Target, a phage gp6-like head-tail connector protein from Eubacteriales: MTSEQLTWITGEVMASLKLSDDKKSDVERCIRRIGTMVLIRCNREDIPKMLEPVIAQMAEDTLKEEMNLSGAGAVSSVTRGDTSITYRDDTALTQASSRLLKDYEPQLRRYKKMNLPK

Starting design, an 88-residue minibinder: DEDDFEFSKELKRYAKRKAEKAIKIMEKNGNDLNDPDFLGIILALLAMNMMEDVFENYDDDDFDEEYAEGFFFKHAIYWIKKLLKKLQ

Backbone model:
Amino acid sequence: MTSEQLTWITGEVMASLKLSDDKKSDVERCIRRIGTMVLIRCNREDIPKMLEPVIAQMAEDTLKEEMNLSGAGAVSSVTRGDTSITYRDDTALTQASSRLLKDYEPQLRRYKKMNLPK
Amino acid sequence: DEDDFEFSKELKRYAKRKAEKAIKIMEKNGNDLNDPDFLGIILALLAMNMMEDVFENYDDDDFDEEYAEGFFFKHAIYWIKKLLKKLQ
Repeated sequence: MTSEQLTWITGEVMASLKLSDDKKSDVERCIRRIGTMVLIRCNREDIPKMLEPVIAQMAEDTLKEEMNLSGAGAVSSVTRGDTSITYRDDTALTQASSRLLKDYEPQLRRYKKMNLPK
Repeated sequence: DEDDFEFSKELKRYAKRKAEKAIKIMEKNGNDLNDPDFLGIILALLAMNMMEDVFENYDDDDFDEEYAEGFFFKHAIYWIKKLLKKLQ
């Protein structure tokens, strides 16, 4: 994903969620993660222009979930959401990511490239 | 275990190539290569993608999906860990 794409998607997500500038780096990190997932899912090295709004929507959904979880705010456990959703239960974060990819499968599948060696 | 399947050598090279590409994408996108939670997501995604690609090309009743799933997940883990050790 290019810097230009990251900037555009970040701007869209921050505007949509009405986030302040102090959240920008968190939003960018989320978008970079989703961008990597999409590139791997689609077996691509580039993000098509038509997927930029899809990644923006995926990021919005992810961040809305994280804001609900971080609404507890105070640290009450040894585990932190970003490192840990937890070593005991990495499956919770994995399940959320799988659900995200399933929800957007119709939009992503159009841009999937086949790359099985024969 | 390579000798258990005639095509397993090709699938191992495929798994290695997918893992290498994934690490390259993570580096290019500035992802944290030391984030065990994100790595777990990437491993699951790689296994799923490789399973899907093989299933689409070998749409046979004789295809053992359970064995293939374990094979791809095992090799994705192996190559991701190996590649990350060399980068760190």

The site comprised a helical stretch of the target from R32 to R41, further helical residues from L93 to L101, strand residues around Y87, and a loop running from K112 to K118. The binder met it mainly through its first two helices and the loop between them. All structures and outcomes were computed, with the effect of each mutation inferred from a predicted interface rather than measured. Each trial mutated the template, the best binder found up to that point.

The first trial combined E10M and M26Q in helix 1, where the original residues only grazed target K118 and T36, respectively. The pair was predicted to make a much looser binder. The variant could not be placed on the target with confidence, so its contacts offered no explanation.

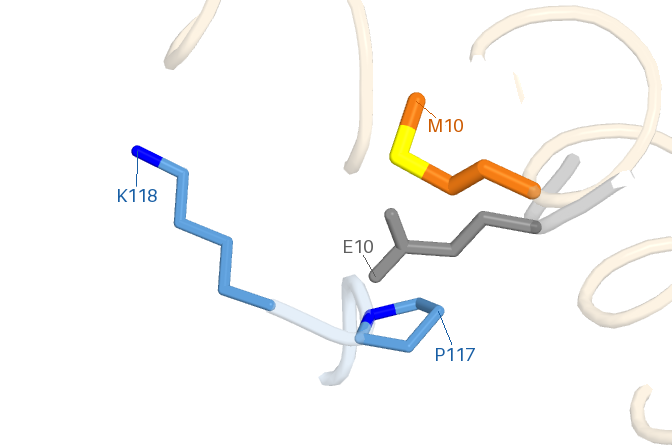
E10M overlaid on the template's pose near target P117 and K118, with the old side chain gray, the new one orange and target residues blue. In every panel, a dashed line is a polar contact in that particular model; a bond that most other predictions lack is treated as absent in the text.

E10N was next paired with E52W. In helix 2, E52 formed salt bridges with target R41 and K112 but lay near the like-charged E105. Predicted affinity came out even with the template. N10 stayed peripheral and W52 found no stable partner, while binder E56 took up a bridge to K112, perhaps offsetting the loss.

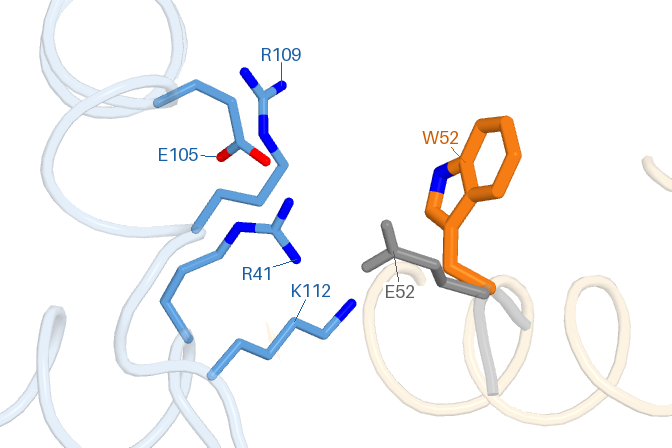
E52W with target R41, E105, R109 and K112.

F38Y added a hydroxyl to a helix 2 ring that rested against target R33, T36 and M37. The change seemed to hurt predicted binding badly. Y38 kept those neighbours and gained a hydrogen bond to the R33 backbone, but this may not have repaid the cost of burying a polar group.

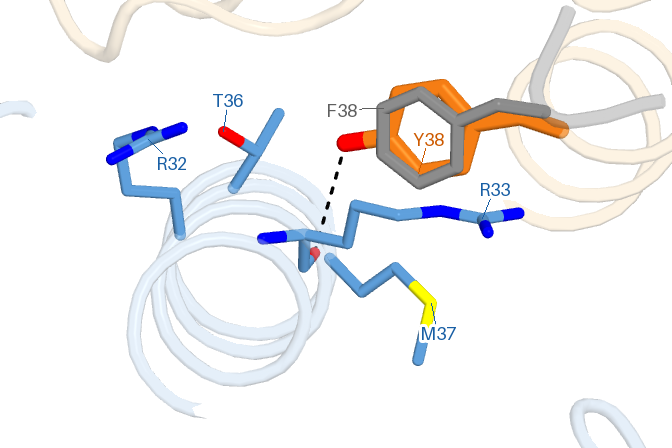
F38Y with target R32, R33, T36 and M37.

E10S and V54F altered residues that brushed target K118 and L116, respectively. The modelled binder was neither tighter nor looser. S10 had no lasting contact and F54 still only skimmed L116, suggesting that both sat at the margin of the site.

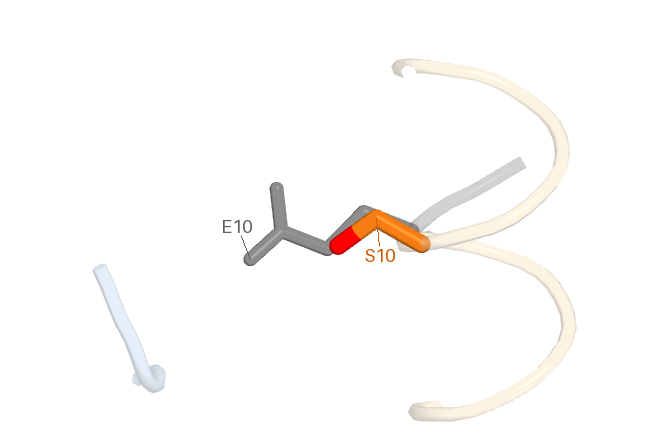
E10S, with the old binder overlaid on the new pose and no target residue near enough to draw.

A22M enlarged a helix 1 residue that lay against target I40. Its computed affinity fell behind the template's. M22 still touched I40, but binder P36 lost target Y87, so the longer side chain may have shifted the binder's seating.

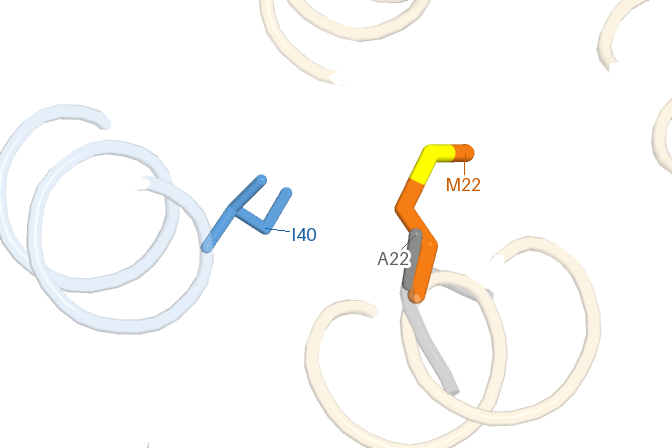
A22M with target I40.

Y14T replaced a helix 1 ring that packed against target L116 and P117. The mutation appeared to weaken binding in the model. T14 held no steady contact, probably because it was too short to reach this nonpolar patch.

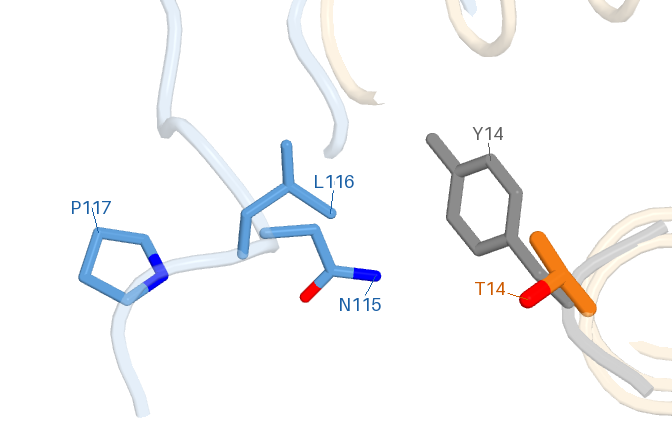
Y14T with target N115, L116 and P117.

A44K placed a long, charged side chain in helix 2, where alanine had just reached target T94. It was predicted to make a tighter binder, and the variant became the template. K44 had no consistent partner, and binder E52 lost both its bridge to target K112 and its proximity to E105. The contacts did not clearly explain the gain.

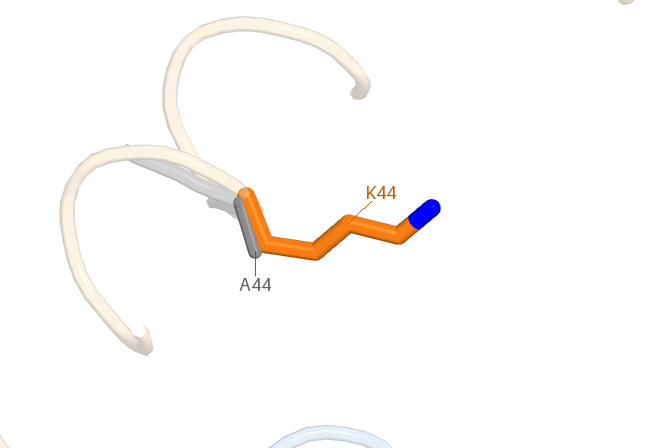
A44K, with the old binder overlaid on the new pose and no target residue near enough to draw.

N31E was tried with I77W. The loop residue N31 hydrogen-bonded to target T36 and the R32 backbone, while I77 in helix 3 lay on target Y87. Predicted affinity came out far behind. E31 kept the T36 bond and formed a salt bridge with R33, but both it and binder N29 lost their bonds to R32. W77 moved onto target I85. Either the disturbed loop or the bulkier ring could have been responsible.

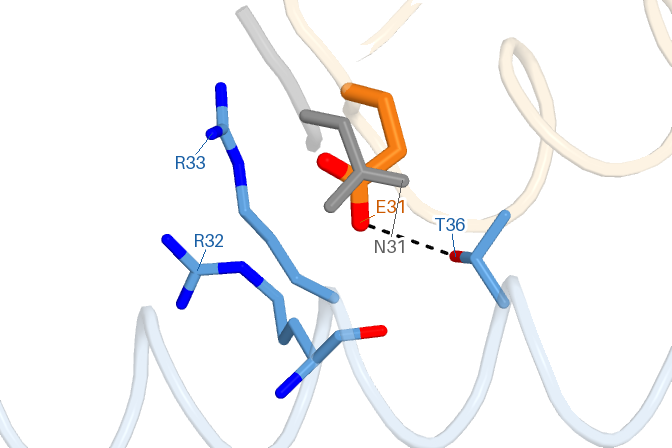
N31E with target R32, R33 and T36.

A22L and F38L changed the residues facing target I40 and the R33, T36 and M37 surface, respectively. Together they seemed to hurt modelled binding severely. L22 still met I40, whereas L38 retained only R33. Losing the ring's broad coverage was a plausible cause, although crowding at position 22 could also have contributed.

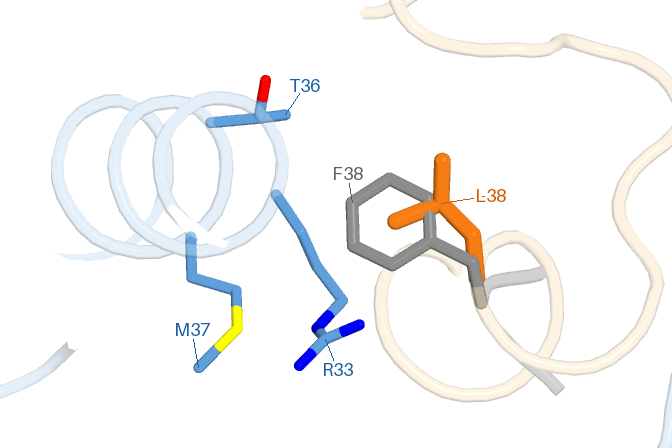
F38L with target R33, T36 and M37.

N49E charged a helix 2 residue that hydrogen-bonded to target R41 and the I40 backbone. The binder was expected to be about as tight as the template. E49 gave up those bonds for salt bridges with R41 and K112, apparently an even trade on this basic surface.

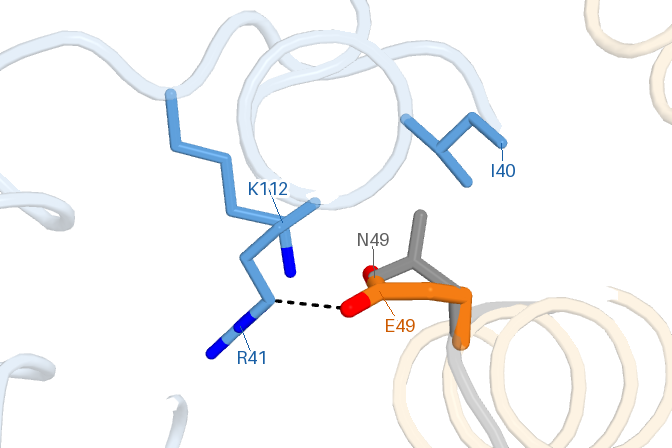
N49E with target I40, R41 and K112.

A22H put a polar ring in place of the methyl group beside target I40. Computed affinity trailed the template by a wide margin. H22 touched I40, but binder N29 lost its bond to target R32 and binder D53 its bridge to K112. As with methionine, the space seemed too small.

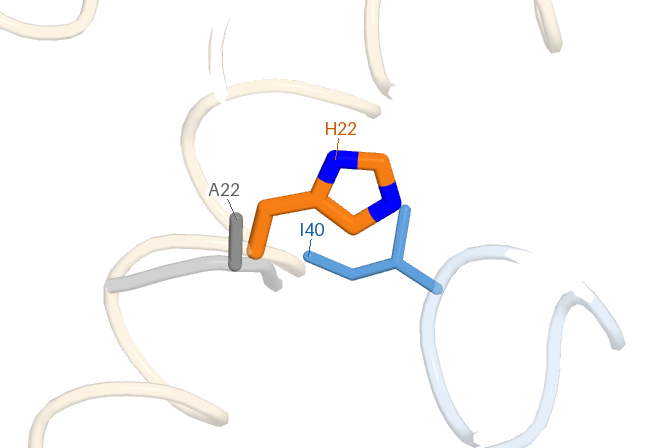
A22H with target I40.

N31Q lengthened the loop amide that bonded to target R32 and T36. The change was predicted to hurt. Q31 preserved both bonds, yet neighbouring binder N29 lost its own to the same residues. Together with the glutamate variant, this suggested that a longer side chain displaced the loop.

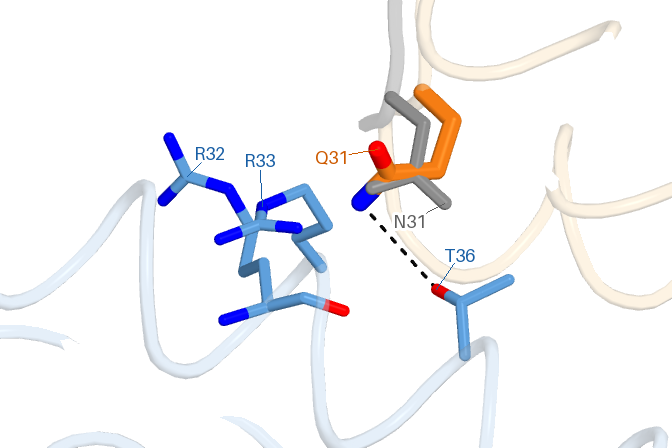
N31Q with target R32, R33 and T36.

I41V and N57Y were introduced together in helix 2, where I41 packed on target M37 and S97 and N57 had no regular partner. The pair likely made a tighter binder, according to the prediction, and joined A44K in the template. V41 also reached target L93 and T94, Y57 settled on L116, and binder Y14 and R17 gained contacts with the same target loop. Closer seating by valine and added coverage by tyrosine were both plausible, but neither was tested alone.

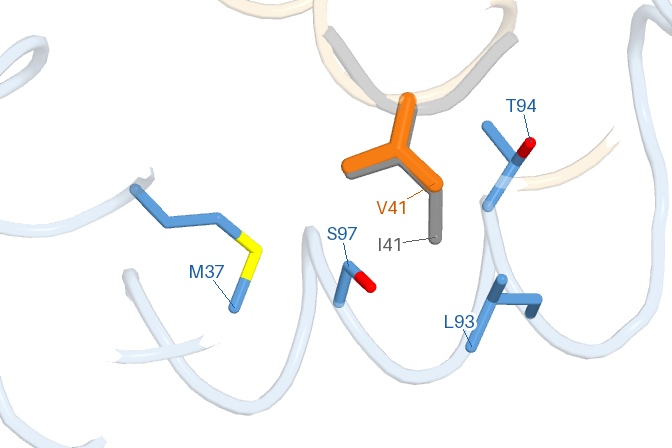
I41V with target M37, L93, T94 and S97.

K21R altered a helix 1 residue in glancing contact with target E45 and N115. Predicted affinity was level with the template. R21 formed a salt bridge with E45, which perhaps added little because water competes for charges at an interface's edge.

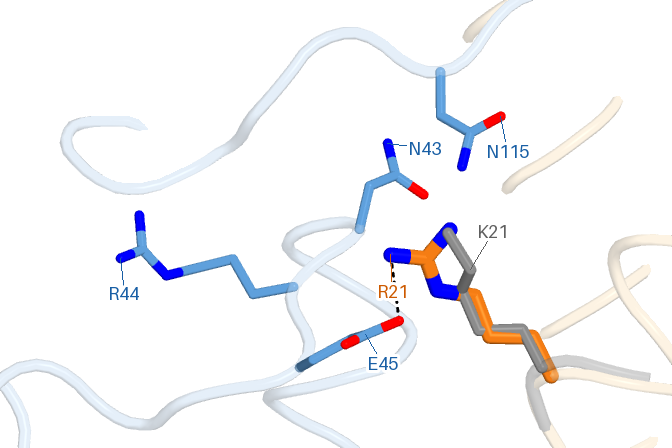
K21R with target N43, R44, E45 and N115.

D37K was combined with F71L. In helix 2, D37 formed a salt bridge with target R88, while F71 in helix 3 made no steady target contact. The changes seemed to hurt greatly in the model. K37 lost the bridge and only grazed target L93, and L71 remained out of contact. Charge reversal near R88 was a likely cause, though L71 might have disturbed the binder's own packing.

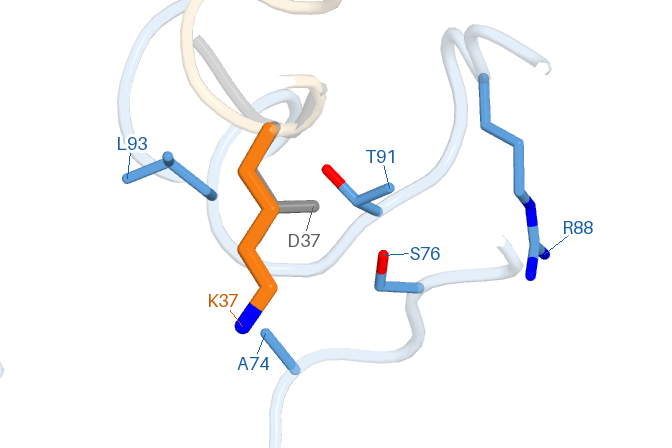
D37K with target A74, S76, R88, T91 and L93.

R17L removed a helix 1 side chain that hydrogen-bonded to target N115 and the L116 backbone. The result was a looser binder by prediction. L17 found no partner, and binder E10 and L11 also lost the target loop, suggesting that arginine's reach and hydrogen bonds helped hold it.

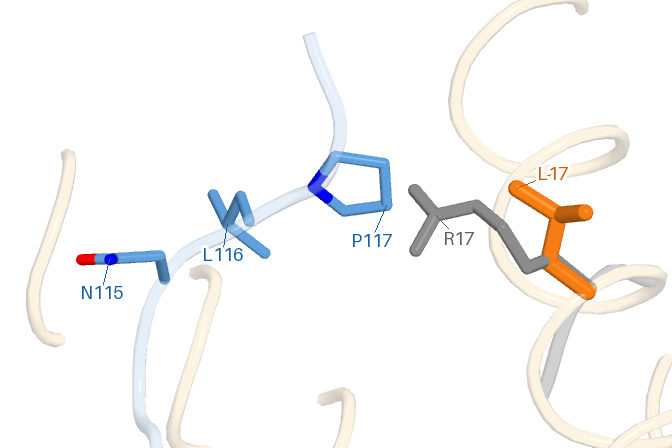
R17L with target N115, L116 and P117.

A22L was then tried alone, in a template where A22 only skimmed target I40. Its predicted affinity came out behind. L22 packed against I40, but binder V41 lost target M37, again consistent with extra bulk unseating the interface.

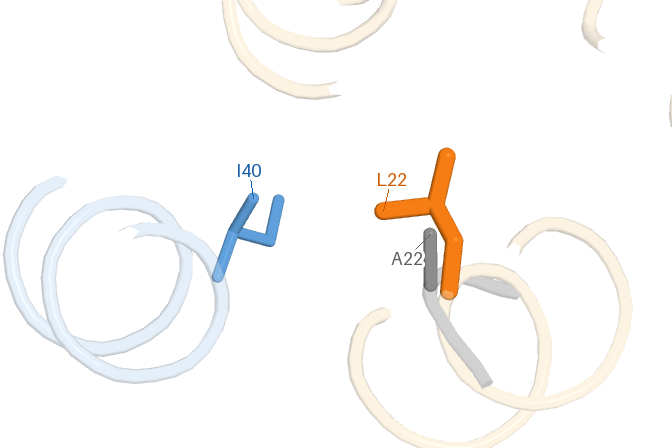
A22L with target I40.

Y14L was paired with L45I. Y14 now covered target N115, L116 and P117 and bonded to the N115 backbone, while L45 in helix 2 packed on target M37, I40 and L101. The pair appeared to weaken modelled binding sharply. I45 kept those neighbours and added target R41, but L14 lost the loop entirely. This echoed Y14T and pointed to the missing ring, without excluding a cost from I45.

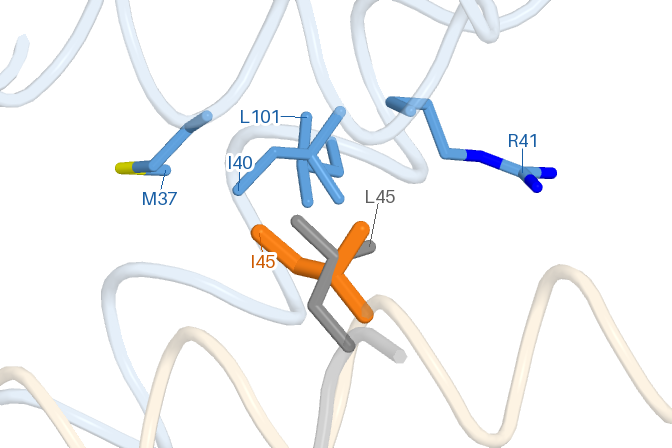
L45I with target M37, I40, R41 and L101.

K18Y and L84V changed a helix 1 residue that bonded to target N43 and packed on N115, and a helix 3 residue that rested on target I85. They were predicted to loosen binding. Y18 barely reached N115 and V84 lost I85, so either loss could have mattered.

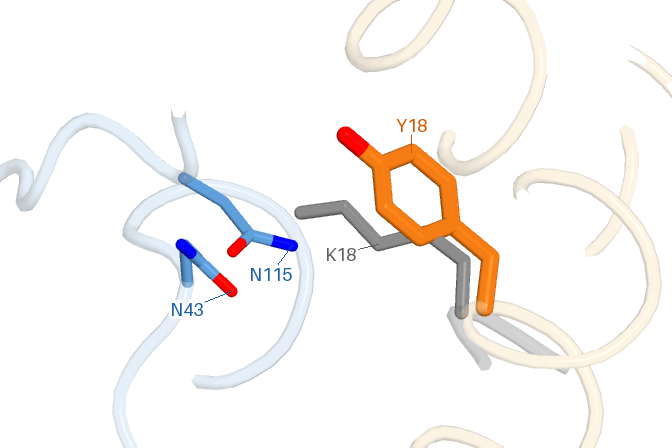
K18Y with target N43 and N115.

The best design overall carried I41V, A44K and N57Y. It had a confidently modelled interface and was predicted to bind far better than the starting design.

Final design: DEDDFEFSKELKRYAKRKAEKAIKIMEKNGNDLNDPDFLGVILKLLAMNMMEDVFEYYDDDDFDEEYAEGFFFKHAIYWIKKLLKKLQ

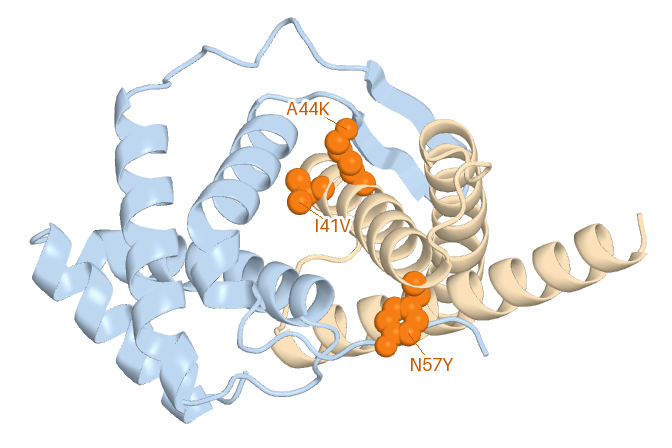
The final complex, with the target pale blue, the binder pale orange and side chains that differ from the start as orange spheres.

The predictions favored a nonpolar centre on the binder, with F38, V41, I42 and L45 covering target T36, M37, I40, L93 and L101. Phenylalanine suited position 38, and position 22 was best left as alanine. Lysine was preferred to alanine at 44, for unclear reasons, and finally lay against target T94. The target loop from N115 to P117 favored the tyrosine at binder position 14 and the long hydrogen-bond donor at 17, and it accommodated Y57.

Around this centre, the models favored short amides at binder positions 29 and 31 against target R32 and T36. Less certainly, they favored an acid at 37 facing target R88, lysine at 18 beside N43, and aliphatic residues at 77 and 84 along the target strand. Binder positions 21, 49 and 52 tolerated the substitutions tried, and new salt bridges alone brought no predicted gain. The changes to avoid were bulk at 22, a longer side chain at 31, a hydroxyl at 38, and loss of the ring at 14 or the arginine at 17.